User: The target is a bacterial PIN domain nuclease: MRILLDTHTFLWFIGGNPKLGNYARQVIENTENERLLSVVSLWEMSIKASIGKLRLNLTFPEILSKHIEGNAMKLLHIKPVHLDIVRSLPFHHKDPFDRLIIVQGQSENVLILSRDKVFDTYDKVQRIWEL
The starting binder is an antibody Fv: VH: EVQLVESGGGLIQPGGSLRLSCAASGLDFDFQYMSWVRQAPGKGLEWVSVIEYDGDTKYADSVKGRFTISRDNSKNTLYLQMNSLRAEDTAVYYCARFANSDSSWGQGTLVTVSS VL: DIQMTQSPSSLSASVGDRVTITCQASQDISDYLNWYQQKPGKAPKLLIYDANNLATGVPSRFSGSGSGTDFTFTISSLQPEDIATYYCQQVYDDPFTFGQGTRLEIK
Where do they meet?

Reply: The complexes are models, so every structure and binding outcome here is a prediction, not a measurement. Numbering is sequential along each chain; H: and L: mark heavy and light chain residues, and target residues have no prefix.

The heavy chain covers a hydrophobic patch (L11, I14, L56, I63) and follows the loop from L54 to L58. The light chain lies over the helical residues P18, K19 and N22, reaching R115 and W129.

User: What does L:F96M do? The phenylalanine rests against P18 and K19.

Reply: It is predicted to leave binding about the same, so the start remains the running best. Methionine covers both residues too, suggesting that a flexible nonpolar chain can replace the ring. Elsewhere, heavy chain contacts with N17 and W12 appear, while those with G15, G16 and L54 go.

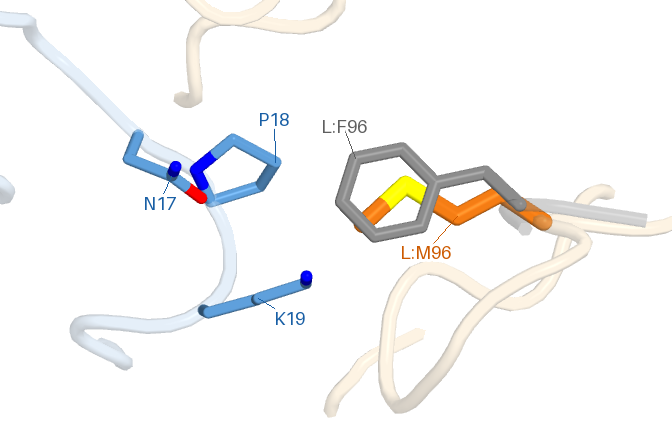
L:F96M beside N17, P18 and K19, with the old side chain gray, the new one orange and target residues blue. Each close-up shows one of several predicted models, with close polar atoms joined by dashes; only those that persist from model to model count as bonds in the text.

User: And H:D28G/H:Y53L/H:F98Y? H:D28 forms a salt bridge with K66 and a hydrogen bond with H67. H:Y53 hydrogen-bonds to H8 and packs against L11 and L54, while H:F98 grazes G16 and P18.

Reply: This candidate is predicted to bind worse and is dropped. Glycine makes no lasting contact, leucine keeps only L11, and tyrosine settles against P18. Losing the aspartate's polar bonds may matter, but the three effects cannot be separated.

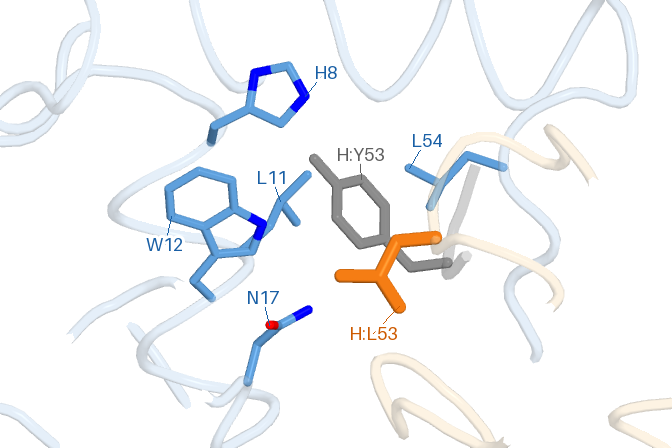
H:Y53L with H8, L11, W12, N17 and L54.

User: How about H:Y33H/H:Y53M/L:Y32V? Besides H:Y53, this replaces H:Y33, which brushes N17, and L:Y32, which lies against K19 and G21 and hydrogen-bonds to W129.

Reply: Together they are predicted to impair binding and are not kept. Histidine only skims N17 and K19, methionine holds L11 and L54 without bonding to H8, and valine hardly reaches P18 and G21. Losing the reach and hydroxyl of L:Y32 is one possible cause.

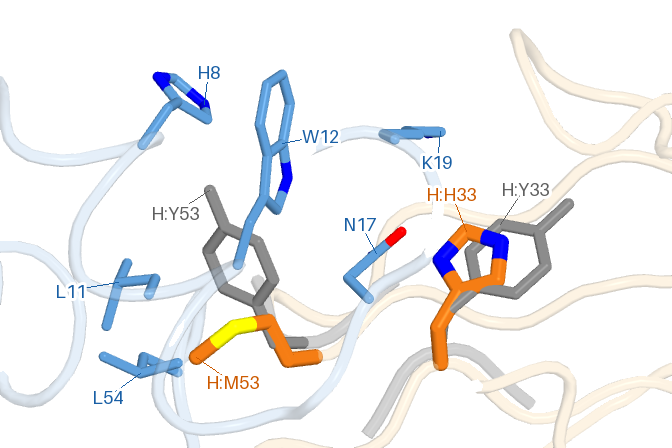
H:Y53M and H:Y33H among H8, L11, W12, N17, K19 and L54.

User: What about H:Y53F/H:F98A/L:F96Y, changing the aromatics beside H8 and L11, beside G16 and P18, and beside P18 and K19?

Reply: The candidate is predicted to bind far worse, so the start stands. H:F53 packs against L11 and W12 but cannot bond to H8, H:A98 makes only glancing contacts, and L:Y96 keeps P18 but loses K19. These modest differences do not readily explain so large a drop.

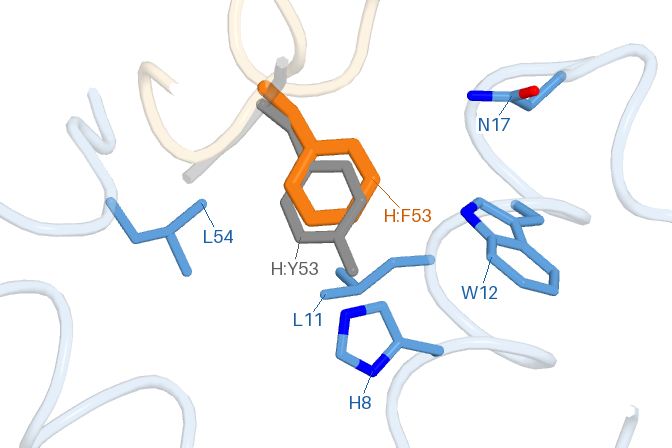
H:Y53F with H8, L11, W12, N17 and L54.

User: H:R97 hydrogen-bonds to the backbone of G15. What happens with H:R97N?

Reply: It is predicted to diminish binding and is set aside. Asparagine, probably too short, finds no stable partner, and H:Y53 loses L54. Both contacts also vanished with L:F96M at no apparent cost, so arginine may additionally support its own loop.

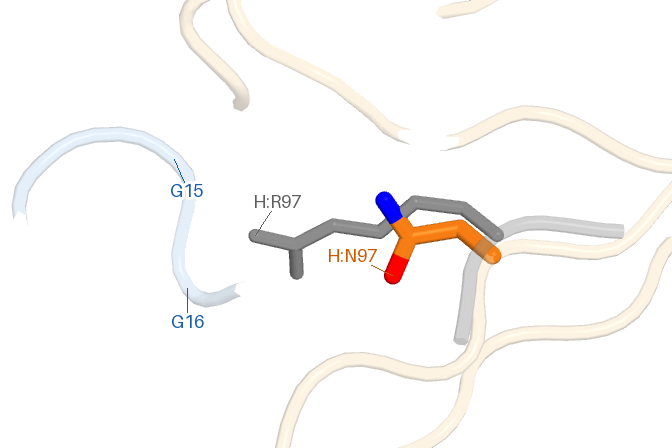
H:R97N near G15 and G16.

User: And H:Y53F/H:D54Q/L:Y32W? The tyrosines bond to H8 and W129, and H:D54 forms a salt bridge with K48.

Reply: This combination is predicted to impair binding severely and is discarded. Its modelled placement is too uncertain to describe contacts. Two hydroxyls and a charge go while a bulkier ring arrives, and any of these could contribute.

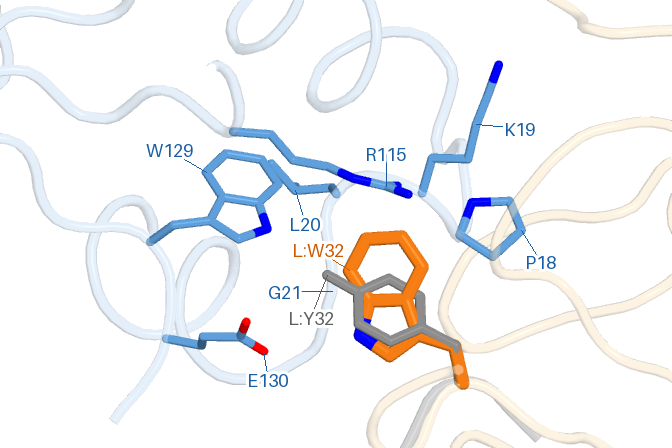
L:Y32W overlaid on the earlier design's pose, near P18, K19, G21, R115 and W129.

User: What does H:Y33Q do, given that the tyrosine just brushes N17?

Reply: It is predicted to boost binding, making this the running best. Glutamine touches N17 and K19 only lightly, and H:D30 loses its bond to the L58 backbone, so the contacts do not explain the gain. A slimmer polar side chain may fit this polar spot more easily.

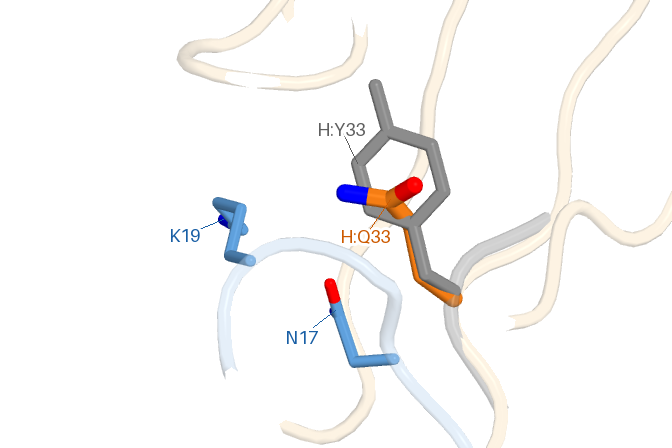
H:Y33Q beside N17 and K19.

User: How does H:Y53S fare on that background? The ring meets H8, L11 and L54.

Reply: Predicted binding is essentially unchanged, and the running best stays. Serine scarcely reaches L11 and L54, while H:Q33 gains a hydrogen bond to N17. The ring appears dispensable here, which cautions against blaming this position for the earlier combined losses.

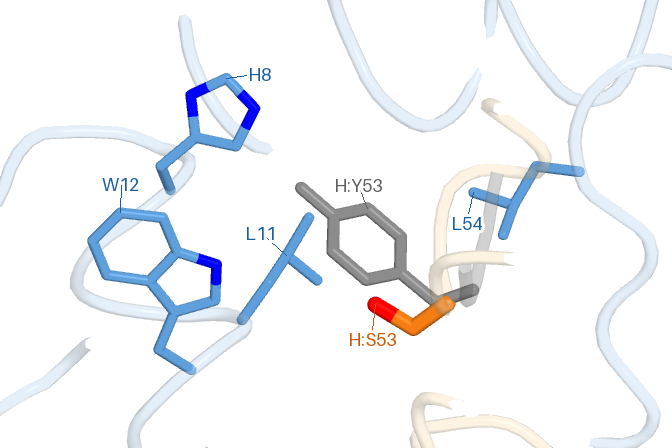
H:Y53S with H8, L11, W12 and L54.

User: L:D94 forms a salt bridge with K19. What about L:D94A?

Reply: The change is predicted to impair binding and is not adopted. Alanine loses touch with the target, and the H:D54–K48, H:R97–G15 and L:F96–P18 contacts also go, despite new heavy chain contacts with N17 and P18. Pairing this carboxylate with the lysine probably helps seat the binder.

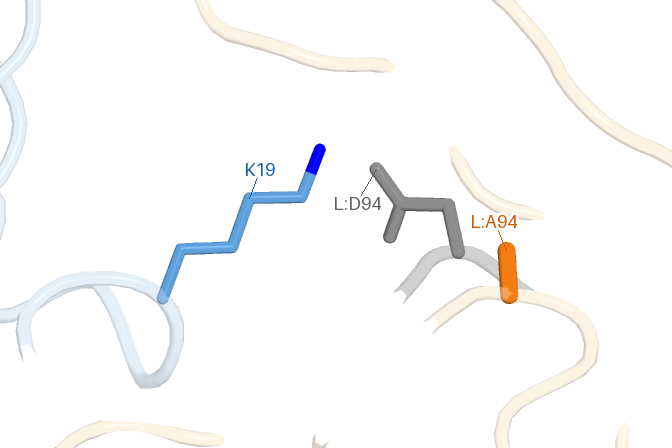
L:D94A near K19.

User: And H:G55M, where glycine makes only faint contact with K53?

Reply: This is predicted to improve binding and joins H:Y33Q in the running best. Methionine lies against K53 and R55. Both have long hydrocarbon stems beneath their charges, which likely offer nonpolar surface that glycine could not use.

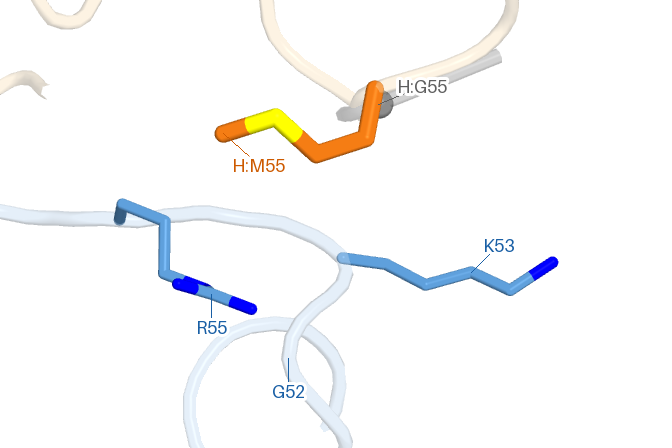
H:G55M beside G52, K53 and R55.

User: What about H:D54Y/H:K58L/H:N100T? H:D54 now only grazes K48 and K53, H:K58 has no regular partner, and H:N100 packs against P18 and R25, hydrogen-bonding to the latter.

Reply: No appreciable change in binding is predicted, so none is carried forward. Tyrosine packs against H8, L11, K48 and L54 and bonds to E44. Leucine stays clear of the target, and threonine rests on R25, its backbone bonding to that of G16. Gains and losses could be cancelling.

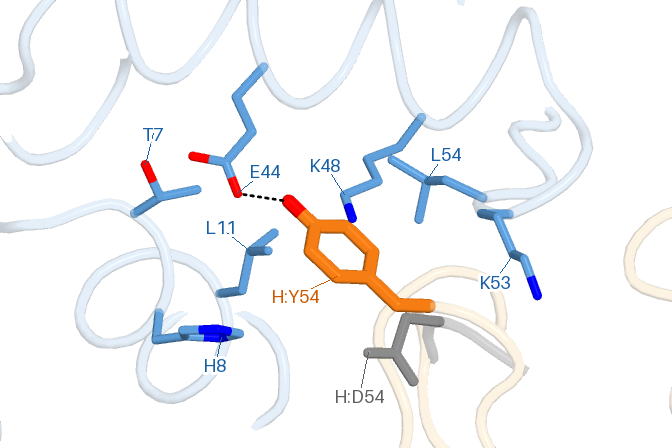
H:D54Y among H8, L11, E44, K48, K53 and L54.

User: Then what does H:D54Y do alone, replacing that loosely engaged aspartate?

Reply: It too is predicted to bind about as well as the running best, which stays. Tyrosine makes the same contacts, so the other two changes were apparently not hiding a benefit. Burying polar groups may cost as much as the added contacts return.

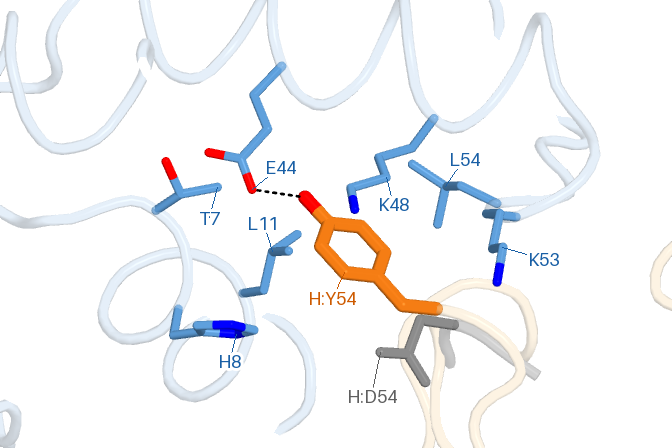
H:D54Y alone, with H8, L11, E44, K48, K53 and L54.

User: And H:D54L, at the same spot near K48 and K53?

Reply: Leucine is predicted to diminish binding and is rejected. It packs only against the target's L54. Aspartate complements the nearby lysines and tyrosine bonds to E44, whereas leucine does neither, which may explain the difference.

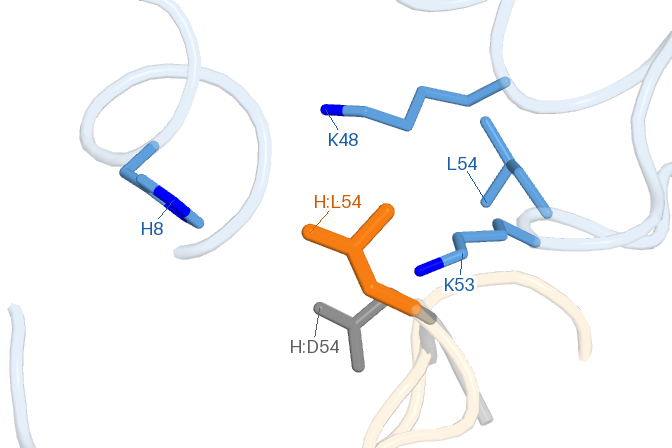
H:D54L near H8, K48, K53 and L54.

User: L:D50 rests against N22 in the running best. What does L:D50G do?

Reply: The predicted effect on binding is negligible, and aspartate is retained. Glycine hardly touches N22, suggesting that this packing contributes little.

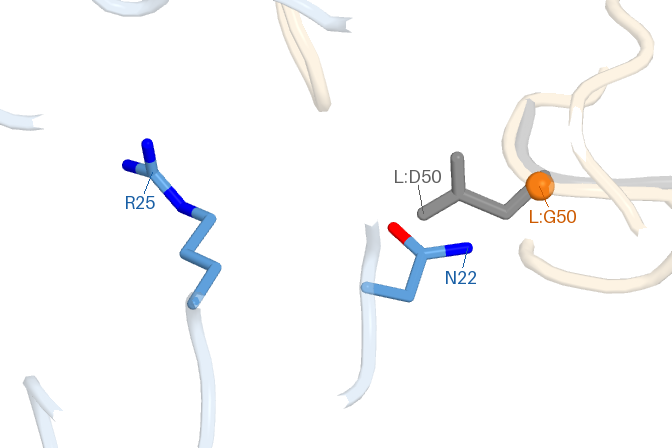
L:D50G beside N22 and R25.

User: How about H:E52D/L:Y49P/L:N53R? H:E52 bonds to N17 and forms a salt bridge with K19, framework residue L:Y49 has no consistent target contact, and L:N53 brushes N22.

Reply: The trio is predicted to boost binding and becomes the running best. The shorter aspartate keeps the K19 bridge without the N17 bond, and proline stays off the target. Arginine sits near the like-charged R25, which loses its hydrogen bond to H:N100. These contacts do not account for the gain, and no single change can be credited.

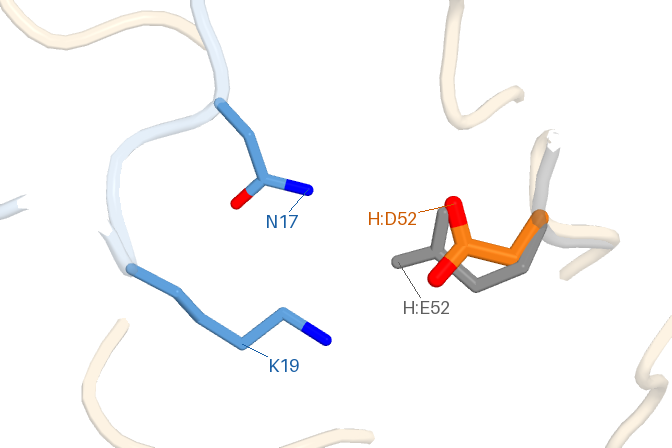
H:E52D with N17 and K19.

User: Which design comes out best overall?

Reply: The one carrying H:Y33Q/H:E52D/H:G55M/L:Y49P/L:N53R. It is predicted to bind far better than the start, with a confidently modelled interface.

Its sequence is: VH: EVQLVESGGGLIQPGGSLRLSCAASGLDFDFQQMSWVRQAPGKGLEWVSVIDYDMDTKYADSVKGRFTISRDNSKNTLYLQMNSLRAEDTAVYYCARFANSDSSWGQGTLVTVSS VL: DIQMTQSPSSLSASVGDRVTITCQASQDISDYLNWYQQKPGKAPKLLIPDANRLATGVPSRFSGSGSGTDFTFTISSLQPEDIATYYCQQVYDDPFTFGQGTRLEIK

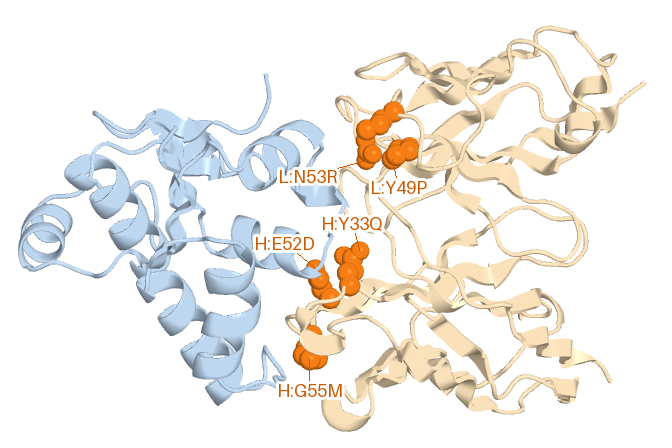
The whole final complex, with the target pale blue, the binder pale orange and side chains that differ from the start as orange spheres.

User: So what does this target want from a binder?

Reply: The predictions favor acidic partners for its basic residues, especially around K19, which pairs with L:D94 and H:D52. They also favor a long nonpolar side chain at H:55 against K53 and R55, glutamine over tyrosine at H:33, and arginine at H:97 by the G15 backbone.

Other contacts persist without having been tested singly: H:F31 on the hydrophobic patch, H:D30 and H:N73 along the loop around N57, H:D28 with K66 and H67, and L:Y32 with K19 and W129. Keeping them is the cautious choice.

There is latitude for serine at H:53, tyrosine at H:54, glycine at L:50 and methionine at L:96, each without predicted gain. The predictions argue against removing the L:D94 charge, shortening H:R97 to asparagine, or placing leucine among the lysines near H:54.